The target was a SAM-dependent methyltransferase from a Gammaproteobacteria bacterium.

Target sequence: MIADFNDAFHRHKQDCQILYEEKRWANADHLAGLAAECGLKAVMMALGMPVDKKSGSPRSKKYRVHLPAIWNAFQQFVANTHGAILALHLSTPSPFAHPHVWHVAQRYEPQSNFTKAVVDDHLEGLKEVENVYNRAKLAGFI

Starting antibody Fv, with heavy chain (HC) and light chain (LC) each numbered sequentially: VH: EVQLVESGGGLVQPGGSLRLSCAASGFTFTDNTAHWVRQSPGKGLEWVARIIMNVGYSRYADSVKGRFTISADTSKNTAYLQMNSLRAEDTAIYYCSRNRVMYPRGFAYWGQGTLVTVSS VL: DIQMTQSPILLSASVGDRVTITCRASQDEDNDLAWYQQRTNGSPRLLIYSGSNLYSGVPSRFSGSRSGTDFTLTISSLQPEDEADYYCQQDAEGQYTFGAGTKVEIK

Co-folded model of the target and the binder:
């Protein structure tokens, strides 16, 4: 089993779109964060981040993290690459950290904890990652 | 500027078929949902179907399910409505509308409509 | 199924009047209700989305508000070009439901 962050980015974003349109807030929110995380990791790989050949995961523990931590890790990683300008397109603090924290463990939480307002705030973060991903693609990194 | 142009309306007998097209131009985003909405004197505005263009995911009103098929050709930025087994109550002006996925702002873009008349 | 009850069916008012149109949803849903204007021989035009947000380019005399399942479109000072039909619309359960419409006439 090998991770493919480009495929996962597009797949999770597309499924997020479906779930949002069906007002399925909890899983829409979960996939929004997974899509954004995969998008950031895909750009990091394109800029030379080493991955494990068997798993496709980042070799460094500091990049083998989830949102919101991967947001700052992305900014630190790209600062030392020819893609450093991409960090300027990510907000500080991350929309996945403020006002509502996104966490991979939320997949176990009850549906009632998730609202359209929470999802909309996290979708601002996904929009920023989409912009970064598209800029990386136009620059020829991906 | 966004432009939506419907075509394919006309006169058809009950039981017949028509295919409507909605060609779009001027969008700065690829993530959009196409809708068909019809208007008749007896029923006012009635939503018919939608498709998330880049995903191909669709939904239908109960009144047309099984008879109508919405589809998309993203390379032509065009949505289609295949209407089969047409009935007199399907007579209406058919509008297409587009909206951005996950950032909904109502039905912001509308075409001028195409008339479908189902009559013997 | 969500049903939208729109009232009044017909409203006759003078230029400068404050007019109010109400739409009641049969179920308590998210604030995804929208308001549309349709002039004679025209296509619907979006005025208000998500209950109260004014769409770009729409005059500020239009506003939307909510109280429970009752949604209100207000025109603070009716103008001659506001003579039209008005519709509410809600997205619920993967379907979109329009109100029956309100015809606004200028005296």

All structures and binding outcomes here were predicted by computation, and none came from an experiment.

## Design 1

The short version for HC N to L at position 54 with HC V to L at position 55: likely much worse binding. In CDR-H2, HC V55 had rested against target Q14 and I18, while HC N54 had grazed Q14 and Q17. The variant could not be placed reliably, so crowding by the leucines was only a possible explanation.

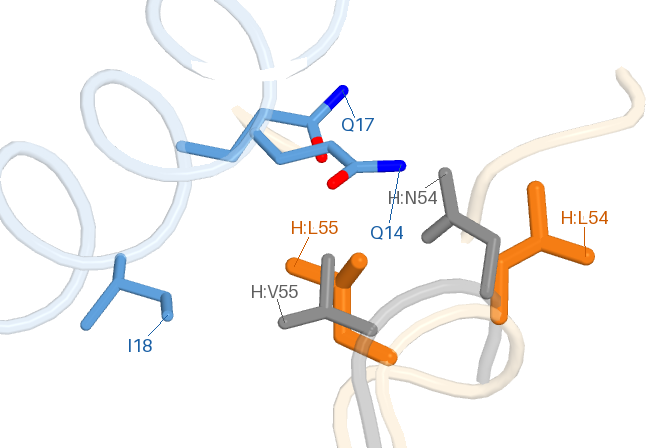
HC N to L at position 54 and V to L at position 55, with old side chains gray, new ones orange and target Q14, Q17 and I18 blue. Here and below, any dashes link polar atoms that lie close in one sampled model; the text goes by what most predictions agree on, which may be fewer bonds.

## Design 2

HC R to E at position 50 with HC Y to N at position 57 was a large predicted loss for binding. In CDR-H2, HC R50 had formed salt bridges with target E21 and E22, and HC Y57 had lain against I18 and E22, hydrogen-bonding to the latter. No dependable pose emerged, but an acid facing two glutamates would plausibly be repelled, and asparagine offered less packing surface than tyrosine.

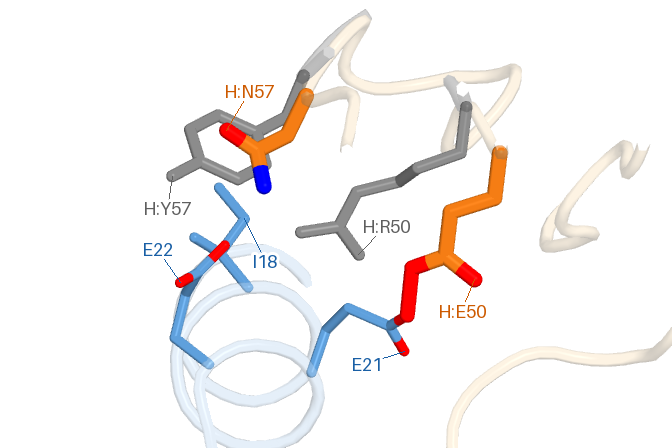
HC R to E at position 50 and Y to N at position 57, with target I18, E21 and E22.

## Design 3

The variant with HC M to W at position 102 and LC D to I at position 30 was expected to bind far more weakly than the current lead, still the starting design. HC M102 in CDR-H3 had nestled among target C16, Q17, Y20 and L123. LC D30 in CDR-L1 had lightly touched target K23, W25 and K116. Without a trustworthy pose, the effects of added bulk and lost charge remained uncertain.

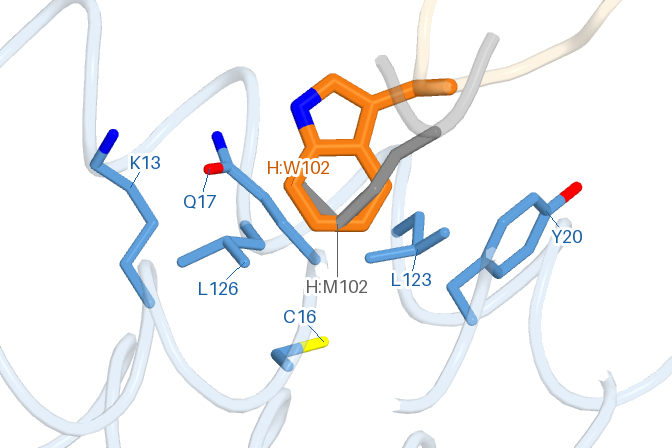
HC M to W at position 102, with target C16, Q17, Y20 and L123 among the residues shown.

## Design 4

HC N to S at position 54 with LC D to L at position 30 weakened predicted binding to the target. Both original residues had made only marginal contact, and the variant's placement was uncertain, so contacts did not explain the loss.

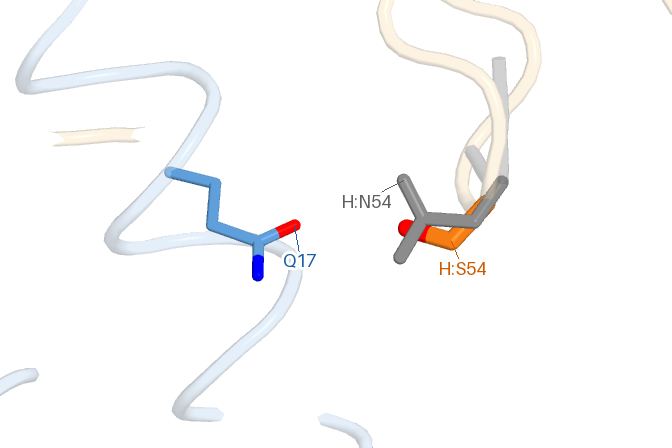
HC N to S at position 54, with target Q17.

## Design 5

Against the target, the form with HC M to F at position 102 and LC A to G at position 92 was predicted to perform better than the current lead. HC F102 kept methionine's partners, target C16, Q17, Y20 and L123. Its neighbour HC Y103 gained packing against target D120 and L123 and a hydrogen bond to the E124 backbone. In CDR-L3, LC G92 brushed target K23, where alanine had made no lasting contact.

A rigid phenyl ring may have seated CDR-H3 better on the helices, although neither mutation was tested alone. Both were carried forward.

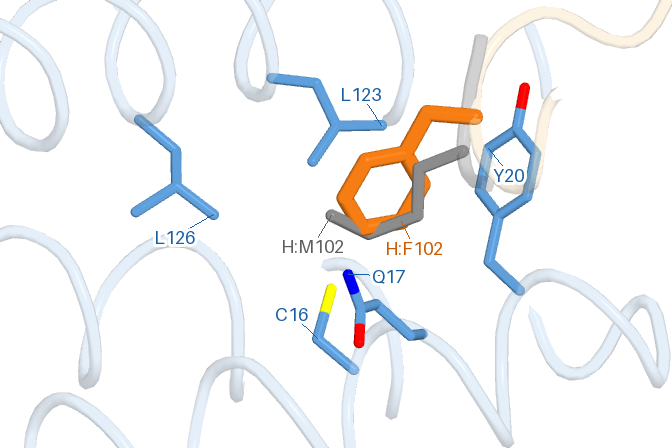
HC M to F at position 102, with target C16, Q17, Y20, L123 and L126.

## Design 6

When the binder took on LC E to P at position 93, its predicted engagement with the target was enhanced. The glutamate had only skimmed target E22 and K23, whereas proline packed against K23. Removing an acid near target E22 and stiffening CDR-L3 may both have helped, even though HC Y103 lost its packing with target L123. This design became the current lead.

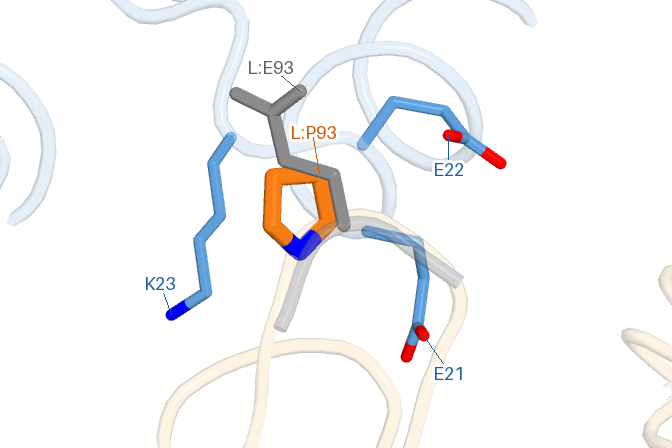
LC E to P at position 93, with target E21, E22 and K23.

## Design 7

In short, HC D to L at position 31 with LC D to L at position 32 likely meant much worse binding. HC D31 in CDR-H1 had made a salt bridge with target K13 and a hydrogen bond to Q17, despite the like-charged E130 nearby. LC D32 in CDR-L1 had just reached target K23 and K116. No reliable pose was found, but losing acids near these lysines presumably outweighed any relief from repulsion.

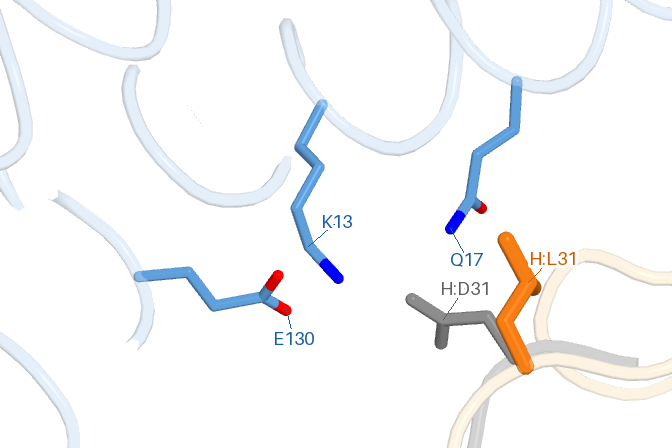
HC D to L at position 31, overlaid on the earlier design's pose, with target K13, Q17 and E130.

## Design 8

HC D to G at position 31 with HC Y to A at position 57 was a computed loss for binding. Neither small residue held a stable contact, so the links from HC 31 to target K13 and Q17 and from HC 57 to target I18 and E22 disappeared.

The binder also shifted. HC R50 lost its salt bridge to target E22, and HC I52 moved from target I18 and E21 to Q17. New contacts from HC T33 to target Q17 and HC F102 to target K13 apparently did not compensate.

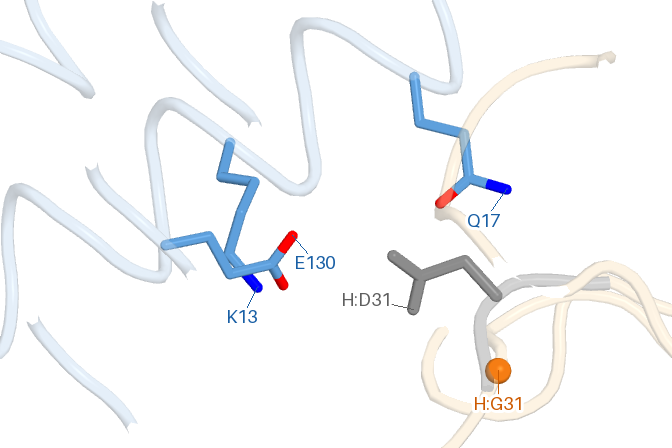
HC D to G at position 31, with target K13, Q17 and E130.

## Design 9

The variant with HC Y to L at position 103 and LC G to F at position 94 was expected to show far weaker binding than the current lead. HC Y103 had packed against target D120 and hydrogen-bonded to E124 and to the backbone of both residues. Leucine leaned on target K127 instead. In CDR-L3, LC G94 had grazed target E21 and E22, and phenylalanine merely grazed E22, adding bulk without real packing. Either mutation could have been responsible.

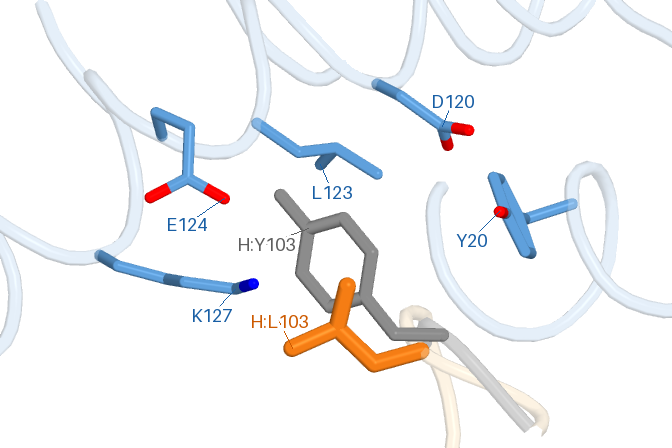
HC Y to L at position 103, with target Y20, D120, L123, E124 and K127.

## Design 10

HC F to W at position 102 with HC Y to V at position 103 sharply weakened modelled binding. Tryptophan retained the contacts with target C16, Q17, Y20 and L123, but valine gave up D120 and E124 and scarcely reached K127. LC Y96 also lost a hydrogen bond to target E21. The contacts pointed to the missing ring at HC 103, though tryptophan may have contributed.

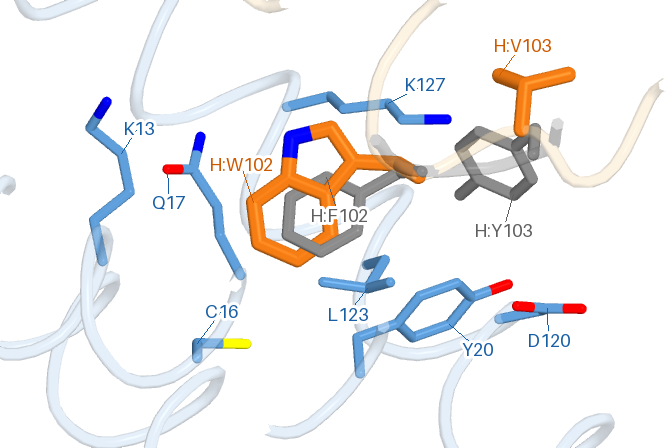
HC F to W at position 102 and Y to V at position 103, with target residues including Y20, D120, L123 and K127.

## Design 11

The form with HC Y to F at position 103 and LC S to T at position 52 performed better against the target than the current lead in the predictions. HC F103 traded tyrosine's hydrogen bonds for packing across target D120, L123 and E124. Elsewhere, HC N54 gained a hydrogen bond to target Q17, LC D30 settled against target K116, and LC P93 against target E22.

LC 52 in CDR-L2 made no persistent contact before or after. This suggested, without proving it, that the gain came from a phenyl ring fitting along the helix. Both mutations entered the current lead.

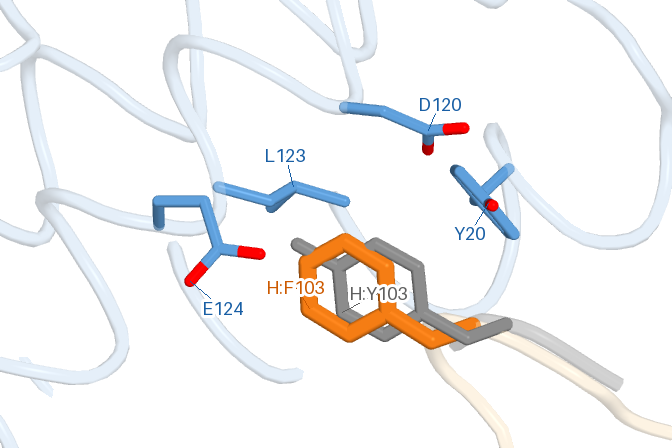
HC Y to F at position 103, with target Y20, D120, L123 and E124.

## Design 12

When the binder took on HC R to W at position 50 and LC G to L at position 94, its predicted engagement was severely impaired. HC R50 had paired with target E21 and E22, and LC G94 had shared a backbone-to-backbone hydrogen bond with E21. The variant had no convincing pose. Tryptophan could not supply the positive charge, and leucine may have disfavored a loop shape open to glycine.

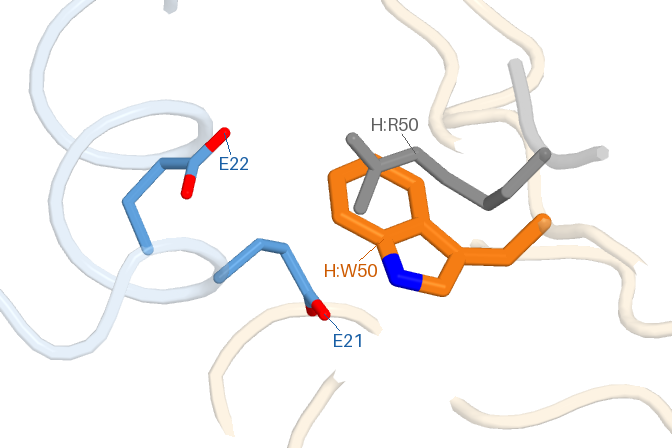
HC R to W at position 50, with target E21 and E22.

## Design 13

The short version for HC R to K at position 100 with HC R to Q at position 105: likely no change. In CDR-H3, HC R100 had only brushed target E21, while HC R105 and both replacements made no sustained contact. The backbone hydrogen bond from LC G94 to target E21 was lost without evident cost. The current lead stayed.

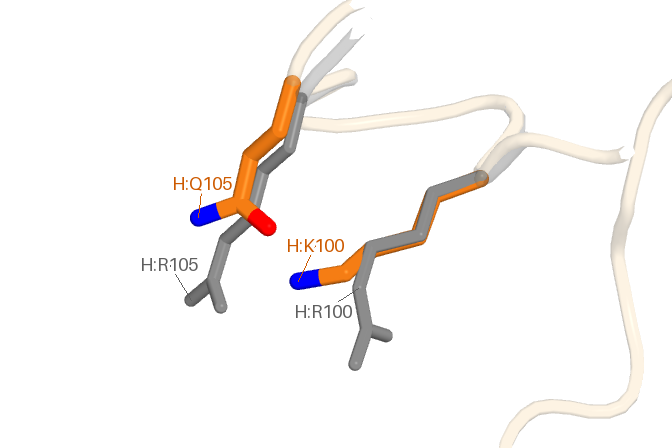
HC R to K at position 100 and R to Q at position 105, with no target residue near enough to draw.

## Design 14

HC T to S at position 33 was predicted to be binding-neutral. In CDR-H1, serine hydrogen-bonded to target E21, which threonine had hardly touched. HC R50 and HC V101 gained packing with target E21, and HC D31 with target Q17. A surface hydrogen bond often just replaces one to water, which may explain the lack of benefit. The mutation was not kept.

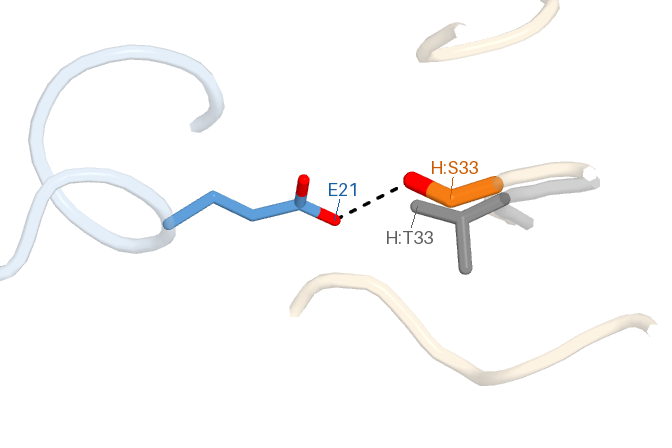
HC T to S at position 33, with target E21.

## Design 15

The variant with HC T to S at position 33 and HC A to V at position 34 was expected to bind on par with the current lead. Serine again hydrogen-bonded to target E21, while neither residue at HC 34 engaged the target. Extra packing of HC R50 and HC V101 with target E21, and of HC F102 with target K13, brought no clear advantage. Neither mutation was retained.

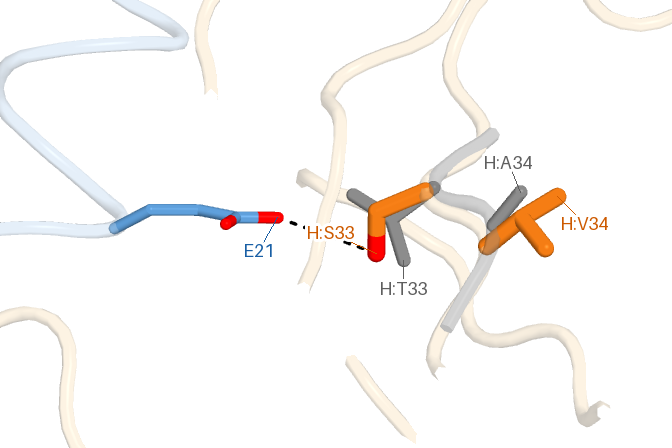
HC T to S at position 33 and A to V at position 34, with target E21.

## The final design

Design 11 was the best overall, with predicted binding far better than the start. It carried HC F102 and F103 together with LC T52, G92 and P93.

Final sequence: VH: EVQLVESGGGLVQPGGSLRLSCAASGFTFTDNTAHWVRQSPGKGLEWVARIIMNVGYSRYADSVKGRFTISADTSKNTAYLQMNSLRAEDTAIYYCSRNRVFFPRGFAYWGQGTLVTVSS VL: DIQMTQSPILLSASVGDRVTITCRASQDEDNDLAWYQQRTNGSPRLLIYSGTNLYSGVPSRFSGSRSGTDFTLTISSLQPEDEADYYCQQDGPGQYTFGAGTKVEIK

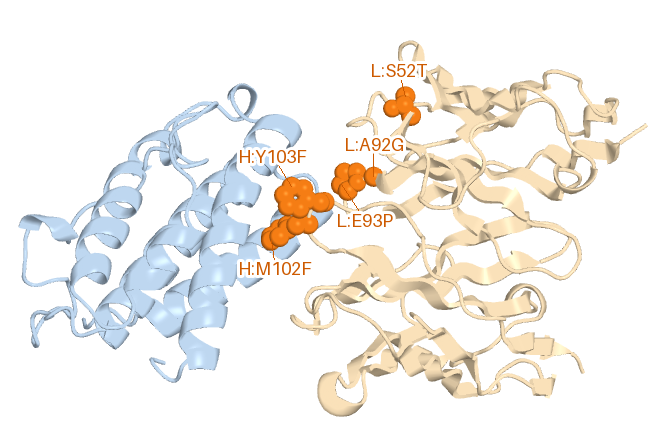
The final complex, with the target pale blue, the binder pale orange and side chains that differ from the start as orange spheres.

The predictions favored phenyl rings at HC 102 and 103, the first against target C16, Q17, Y20 and L123, the second along D120, L123 and E124. HC V101 and P104 flanked them, and HC I52 and V55 added nonpolar packing around target I18.

Around this core, the favored designs matched the target's charges. HC R50 met target E21 and E22, supported by HC R59 and Y57 at E22 and LC Y96 at E21. Aspartates at HC 31 and at LC 30 and 32 paired with target K13 and K23, respectively. In CDR-L3, proline suited LC 93, with glycine retained at LC 94.

Although the evidence came from paired mutations, the predictions argued against removing the charges at HC 31, HC 50, LC 30 or LC 32, shrinking HC Y57, or replacing HC N54. They also disfavored designs with tryptophan at HC 102, an aliphatic residue at HC 103, or more bulk at HC 55 or LC 94. Overall, they favored well-fitted rings surrounded by complementary charges.